Mutating a minibinder against a bacterial (d)CMP kinase

The site on this (d)CMP kinase posed a mixed chemical problem. Its helices offered aromatic and aliphatic side chains interspersed with charges, while its loops exposed backbone groups able to form hydrogen bonds. A 64-residue minibinder had to cover the greasy parts without leaving polar groups buried and unpaired. All structures and binding effects here were computed, and none is an experimental finding.

Target sequence: MKISISGLAASGKSSLAKELAKFFELEFYSAGKIFREIAEEKNLDLETLSKIADPAIDELVDKKTQEICLIKEKFVIEGRLAIYFCPNSYKIFLTASQEVRAQRLAFRENLNFSQALEMIIERDKNDLERYKKIYGIENYDEEMKKLADLVIDNSLITLEETFELAKKKILAVYKK

Starting binder sequence: GVEMFKALLREMAKKPEYQANLELLRRAMKNVADFMGSDIDDPAEIQAYQDALNEVYEEVLAQQ

In silico complex, binder last:
């Protein structure tokens, strides 16, 4: 069983991936875990690695994601382009409104809403420009929706409701 | 922290759609906590955020 989950910053990919990995007893690969593995391979502490230019780090994460998808047989992997790099997985695309993602980021980063919204706008802009430049993805939402086996807008539903929907759809495919 | 989270929830609660529908407000507040709170393992911290959510929700109920 191979599951991949994509979405923009604060779309809930990590939260859903953790719940699915727990339920299906799968190894969980988060963007944070992949980043830590890269730091170890390069003998760098996390603070030093985080100061490297974003495009160089993003490319290393993308490469590591592809390696995991080719080599591992049982996993849940999450990342902004995970479903793009893992064609042989059950592919989930999570969406949420920019406002909802800003609210979640504000909570996570201990920011006010205005600060979080500025970060989300800037992060989305930088991510989308990178995907266009490097991978020729002209419209991220359209491309991820084409690739996905399941698209969930979680702006107004709970994590439990999101998990139950994903679990039901996955079990229907894997007849479990 | 908790005070910033309560400030966020109070701003959220001012929206007309949430003023008109308290169940929708409760779900939206829970959505924020669920999707970001999943990385919090400390039971005392989890309880503090749950208490903060309930506090803001009770404030809104009292304003009816």
């Amino acid at each position: 069983m191979k599951i991949s989950i994509s979405g923009l910053a604060a779309s809930g990919k990590s939260s859903l991936a953790k719940e699915l990995a727990k339920f299906f007893e799968l190894e969980f690969y988060s963007a944070g875990k992949i980043f830590r593995e890269i730091a170890e391979e390069k003998n760098l502490d996390l603070e030093t690695l985080s100061k490297i230019a974003d495009p160089a780090i993003d490319e290393l994460v993308d490469k590591k994601t592809q390696e995991i998808c080719l080599i591992k047989e049982k996993f849940v992997i999450e990342g902004r382009l995970a479903i793009y790099f893992c064609p042989n997985s059950y592919k989930i695309f999570l969406t949420a409104s920019q406002e909802v993602r800003a609210q979640r980021l504000a909570f996570r980063e201990n920011l006010n809403f205005s600060q979080a919204l500025e970060m989300i706008i800037e992060r989305d802009k930088n991510d989308l420009e990178r995907y266009k430049k490097i991978y020729g993805i002209e419209n991220y939402d359209e491309e991820m929706k084409k690739l996905a086996d399941l698209v969930i807008d979680n702006s107004l539903i709970t994590l439990e409701e999101t998990f139950e929907l994903a679990k039901k759809k996955i079990l229907a495919v894997y007849k479990k | 922290g908790v005070e910033m989270f309560k400030a966020l929830l109070r701003e959220m609660a001012k929206k007309p759609e949430y003023q008109a529908n308290l169940e929708l407000l409760r779900r939206a507040m829970k959505n924020v906590a669920d999707f970001m709170g999943s990385d919090i393992d400390d039971p005392a911290e989890i309880q503090a955020y749950q208490d903060a959510l309930n506090e803001v929700y009770e404030e809104v109920l009292a304003q009816q």

In the starting model, the binder's first helix lay against target Q103, A106, F107 and F113. Its third helix ran past target R104 and the loop following N154, then led into a binder loop near target S15 and K18. Each round mutated the best design so far, called the reference. All mutations were in the binder.

Round 1 introduced N21→D, A33→L, S38→D and D51→Q, and the binder was predicted to grip the target more tightly than the starting design. In the third helix, L33 packed against target F107, which alanine had only grazed. Loop residue D38 still touched target S15 but lost the serine's hydrogen bond and sat near the like-charged target E19. Positions 21 and 51 made no steady contact. The added hydrophobic packing was a plausible cause, though it was not isolated. All four mutations entered the reference.

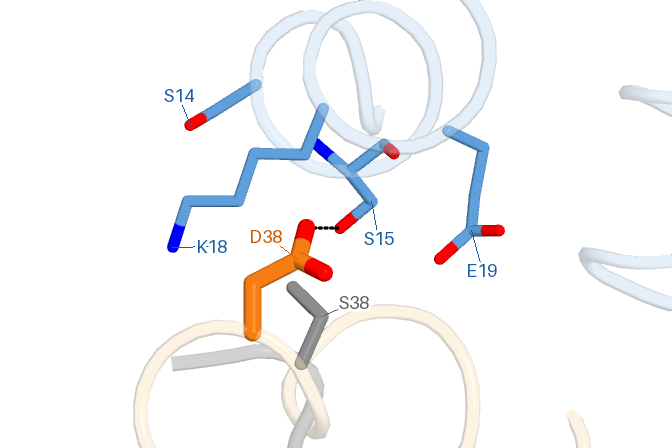
S38→D beside target S14, S15, K18 and E19, with the old side chain gray, the new one orange and target residues blue. These views use one predicted model apiece and draw its polar contacts as dashes; some don't hold up in repeat predictions, and the text doesn't count them.

In round 2, introducing F35→Y sharply decreased predicted affinity. From the third helix, F35 had nestled among target G12, R104, N154, T158 and L159. The variant could not be placed reliably on the target. An extra hydroxyl may have been hard to accommodate in this version of the binder, but no contacts were available to check that. The mutation was dropped.

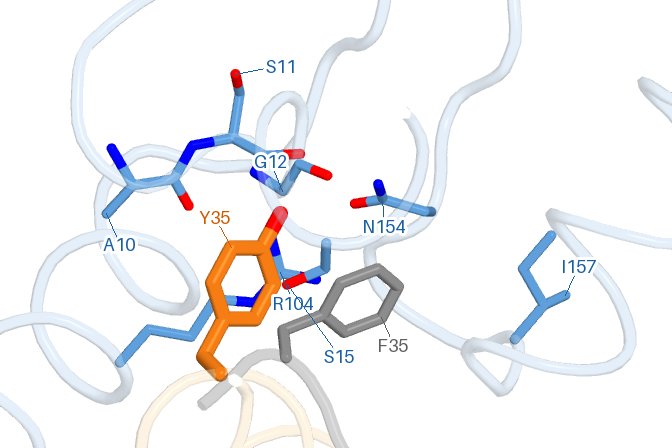
F35→Y laid onto the earlier design's pose, near target G12, S15, R104 and N154.

With N31→Y, V32→L, F35→V and D38→I in the sequence in round 3, predicted affinity was far lower. Again no trustworthy pose emerged. The set removed both the F35 ring and the N31 amide, which had hydrogen-bonded to target R104 and the backbone of the N154 loop. It also enlarged V32, which had rested on target Q103 and F107. The blame could not be apportioned, and none was kept.

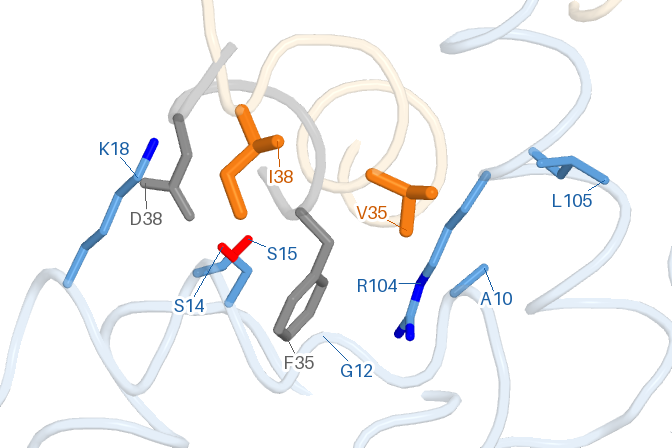
F35→V and D38→I laid onto the earlier design's pose, near target G12, S15, K18 and R104.

In round 4, G1→R and L33→I rendered the modelled binder about as sticky toward the target as before. At the N-terminus, a backbone hydrogen bond to target N110 gave way to one with the backbone of target R108. I33 kept only a light touch on target F107, so close packing there seemed dispensable, unless other changes compensated. The reference stood.

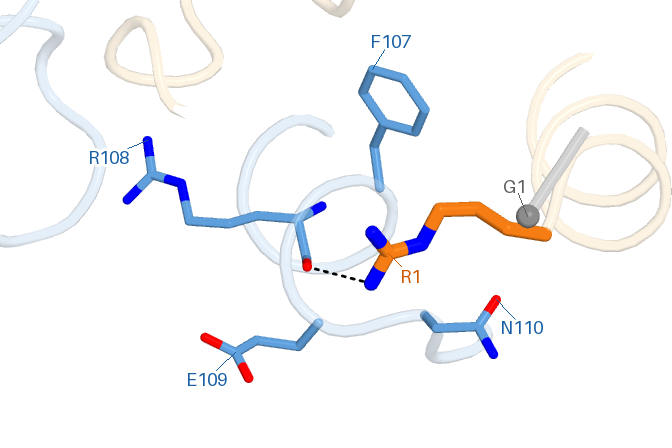
G1→R near target F107, R108, E109 and N110.

For round 5, K14→E and D38→R, the computed effect was favorable for binding. Position 14, in the first helix, had no steady target contact in either form. At 38, an acid near target E19 became a base that formed a salt bridge with it and also packed on target L159. Turning repulsion into attraction was the likeliest explanation, although K14→E was not tested separately. Both were carried forward.

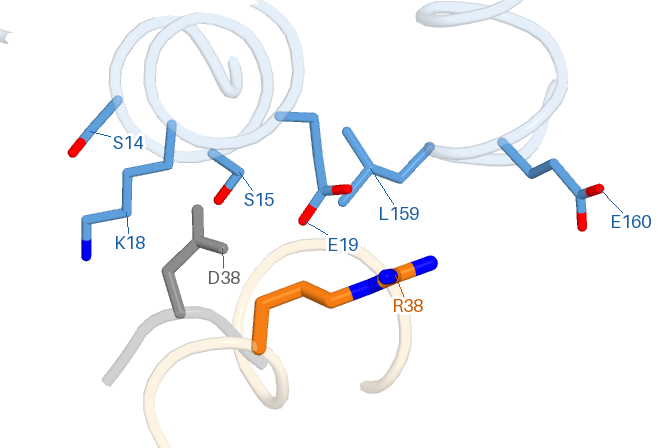
D38→R near target S15, K18, E19 and L159.

For the F5→T and R27→K variant of round 6, binding was expected to decrease relative to the reference. K27, in the third helix, preserved the arginine's hydrogen bond to the backbone of target L156. T5 still touched target F107, but its first-helix neighbors M4 and L8 lost target L111 and F113, respectively. The smaller residue at 5 may have changed how that helix sat. The pair was discarded.

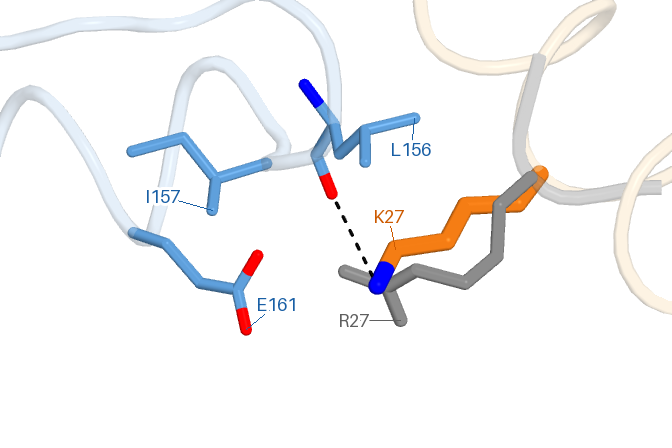
R27→K near target L156, I157 and E161.

Round 7 made M36→G, and the binder was predicted to grip the target much more tightly than the reference. The methionine, late in the third helix, had packed on target R104, F107 and R108, which glycine hardly reached. Nearby, binder F35 now packed on target S15 in place of a backbone hydrogen bond. Binder R38 shifted onto target S14, its backbone bonding to target K18. Removing the side chain, or freeing the backbone, may have let this segment settle better. The variant became the reference.

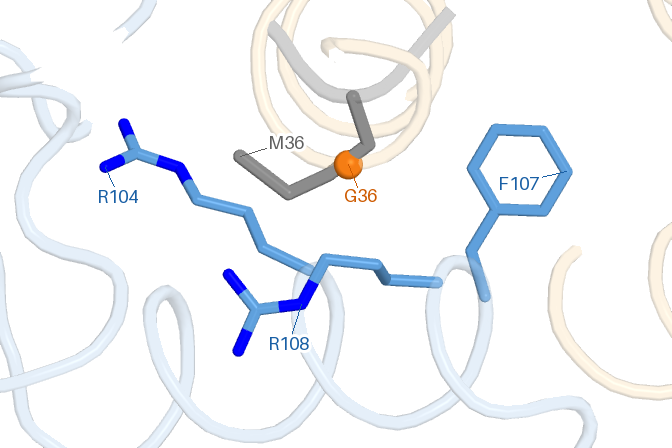
M36→G facing target R104, F107 and R108.

In round 8, introducing R27→F decreased predicted affinity. The arginine had hydrogen-bonded to the backbone of target L156 and formed a salt bridge with target E161. Phenylalanine could do neither and lay against target T158 instead. That packing apparently did not repay the lost polar bonds, so R27 stayed.

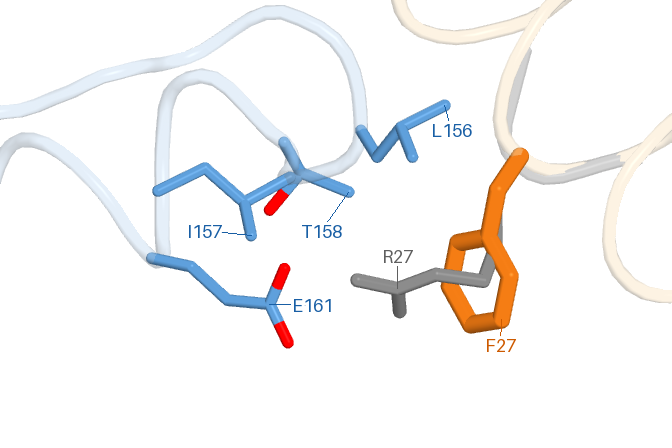
R27→F near target L156, T158 and E161.

With F5→E in the sequence in round 9, predicted affinity was far lower. Glutamate still lay against target F107, but it put a negative charge where two aromatic rings had met, probably at a cost in desolvation. Binder G1 also lost its bond to target N110, and binder R38 left target S14 and K18. F5 was retained.

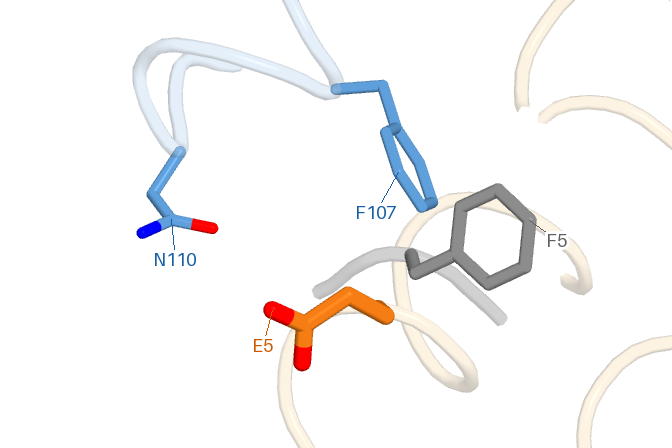
F5→E near target F107 and N110.

In round 10, F35→N rendered the modelled binder much less sticky toward the target. Of the pocket the ring had filled, asparagine reached only target R104. Binder D34 lost its hydrogen bond to the backbone of target L159, and binder R38 swung toward target F107. This single mutation suggested that a small polar side chain could not hold the segment in place. It was not kept.

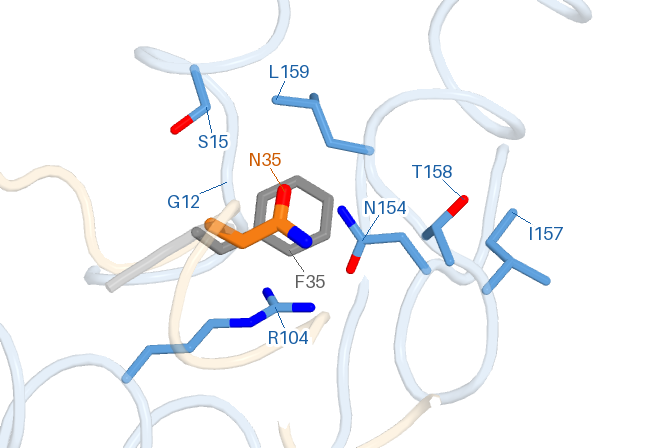
F35→N among target G12, S15, R104, N154, T158 and L159.

For round 11, F5→H, L8→M, D34→N and F35→L, the computed effect was strongly unfavorable for binding. The complex was too uncertain for contacts to be read. Binder F5 and L8 had covered the patch around target F107, while D34 and F35 had both touched target L159. Disturbing both regions at once may have been too much, but leucine at 35 could not be judged separately. The reference was unchanged.

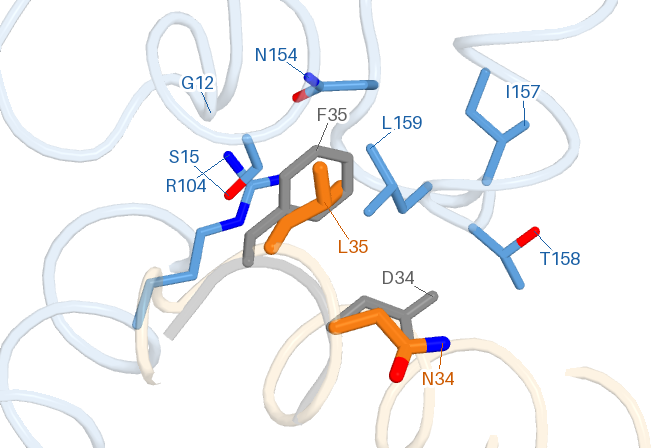
F35→L and D34→N near target G12, R104, T158 and L159.

For the G36→M and R38→P variant of round 12, binding was expected to fall steeply relative to the reference. The restored methionine packed on target F107 and R108, and binder F35 reverted from packing on target S15 to a backbone hydrogen bond. Proline, which stiffens a loop and lacks a backbone NH, lost the bond to target K18 and made only glancing contacts. The result agreed with round 7, though proline may have added its own penalty. Both were dropped.

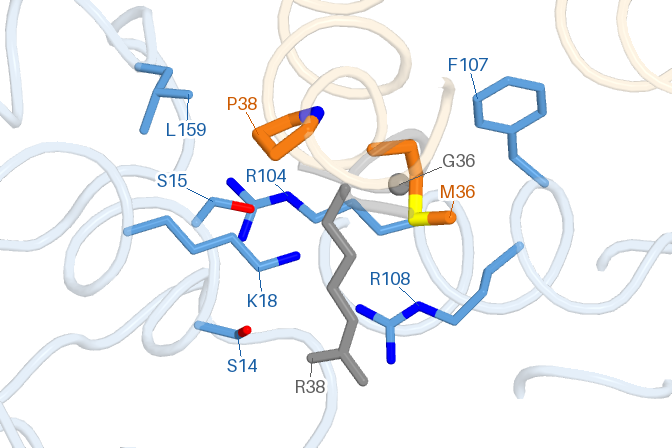
R38→P and G36→M near target S14, K18, F107 and R108.

Round 13 made L8→I, L24→I, F35→W and R38→E, and the binder was predicted to grip the target more loosely than the reference. W35 filled the same pocket, extended to target T162 and hydrogen-bonded to the backbone of target I157. E38 formed a salt bridge with target R108 and a hydrogen bond to target S15, and I24 packed on target L156. Against these gains, I8 no longer reached target F113, and position 38 gave up target S14 and K18. The contacts did not single out a cause, and the set was left behind.

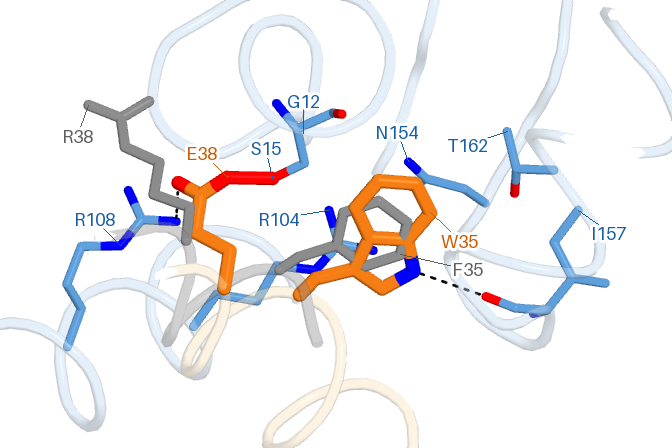
F35→W and R38→E near target S15, R104, R108, I157 and T162.

In round 14, introducing L8→A and F35→Y decreased predicted affinity. Alanine lost all of the leucine's packing on target A106, F107 and F113. Unlike in round 2, tyrosine sat in the pocket, its hydroxyl able to account for new hydrogen bonds to target T162 and the backbone of target T158. Its fit therefore seemed to depend on the surrounding sequence, which now included G36. The gap at 8 was a plausible cause of the decline, though not isolated. Neither was kept.

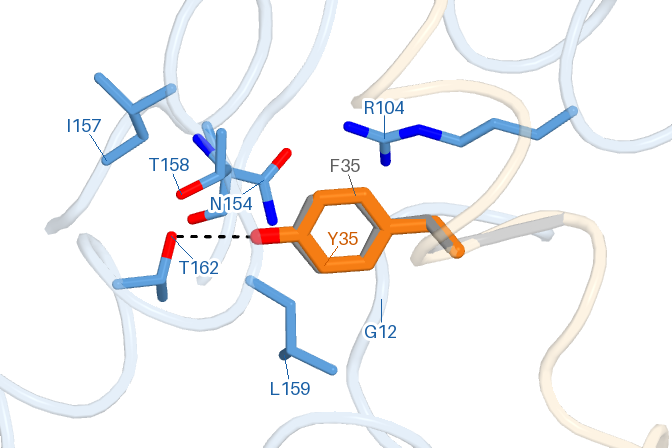
F35→Y among target G12, R104, T158, L159 and T162.

With L8→V and K15→R in the sequence in round 15, predicted affinity was lower. Valine retained target A106 but fell short of target F107 and F113. Just past the first helix, R15 kept the positive charge yet lost the lysine's salt bridge with target E99. Either loss could have mattered, and the reference stood.

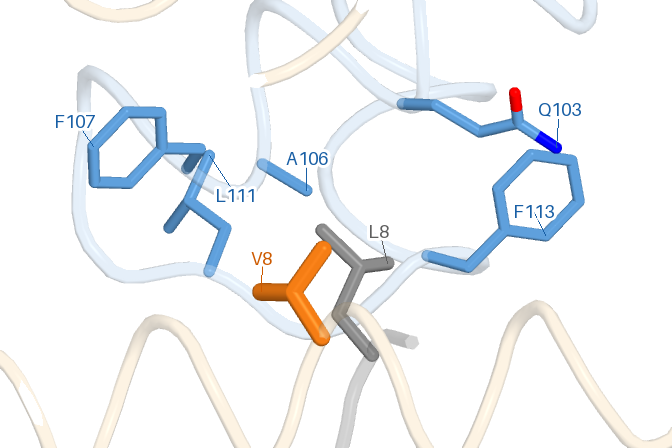
L8→V facing target A106, F107 and F113.

In round 16, R27→Q and R38→V rendered the modelled binder neither appreciably more nor less sticky. Q27 lost the arginine's bonds to target L156 and E161. V38 packed on target S14, S15 and K18, kept the backbone bond to K18, and removed a positive charge from beside target R108. A gain at 38 may have offset a loss at 27, or both may have been minor. The pair was not adopted.

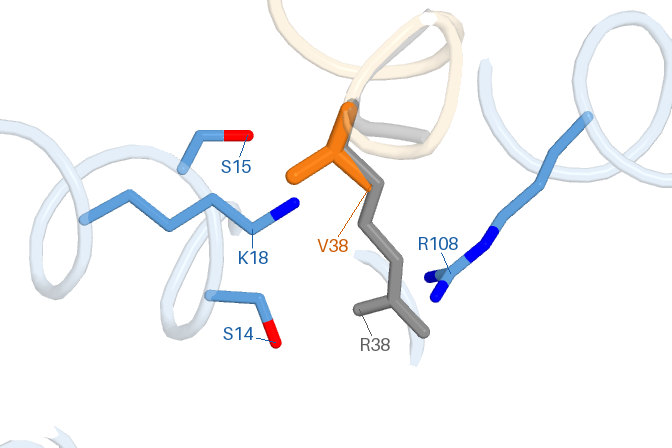
R38→V near target S14, S15, K18 and R108.

For round 17, F5→W and F35→W, the computed effect was roughly neutral for binding. W5 stayed on target F107, and W35 again reached target T162 and bonded to the backbone of target I157. Elsewhere, binder R27 lost its salt bridge and binder V32 left target F107. Larger rings seemed tolerated without a net benefit, and the reference was kept.

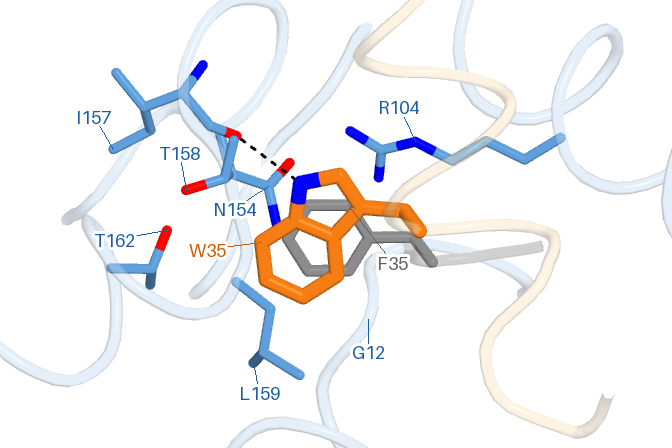
F35→W among target G12, R104, I157, L159 and T162.

The best design overall was the round 7 reference, carrying K14→E, N21→D, A33→L, M36→G, S38→R and D51→Q. It was predicted to bind far better than the start, with a confidently modelled interface.

Final binder sequence: GVEMFKALLREMAEKPEYQADLELLRRAMKNVLDFGGRDIDDPAEIQAYQQALNEVYEEVLAQQ

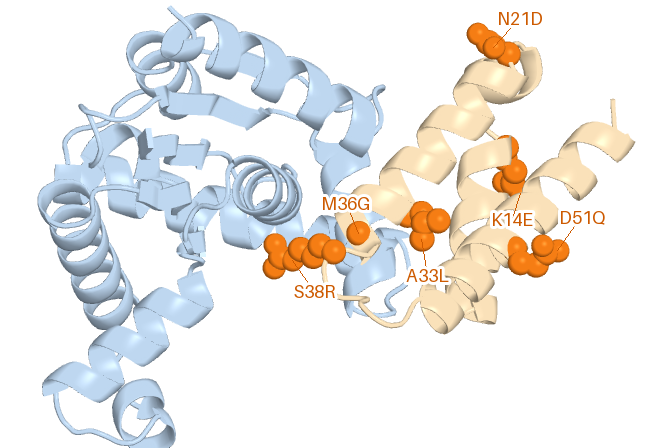
The final complex, with the target pale blue, the binder pale orange and side chains that differ from the start as orange spheres.

The predictions favored a binder with two hydrophobic anchors. One was an aromatic ring at binder 35, among target G12, R104, N154, T158 and L159. Phenylalanine served, tryptophan was tolerated alongside W5, tyrosine was doubtful, and every variant with a smaller residue fared much worse. The other was an aromatic residue at binder 5 with leucine at 8, covering target A106, F107 and F113. The predictions disfavored an acid at 5 and shorter or beta-branched residues at 8, though 8 was never mutated alone.

Beside the first anchor, they favored glycine over methionine at binder 36, despite the lost packing. Position 38 accepted arginine, or valine alongside Q27, while proline was suspect. Arginine at binder 27 was preferred to phenylalanine for the polar edge at target L156 and E161. Binder K15, N31 and D34 supplied further polar bonds, to target E99, R104 and the N154 to L159 backbone, and were worth keeping on structural grounds, although none was tested by itself.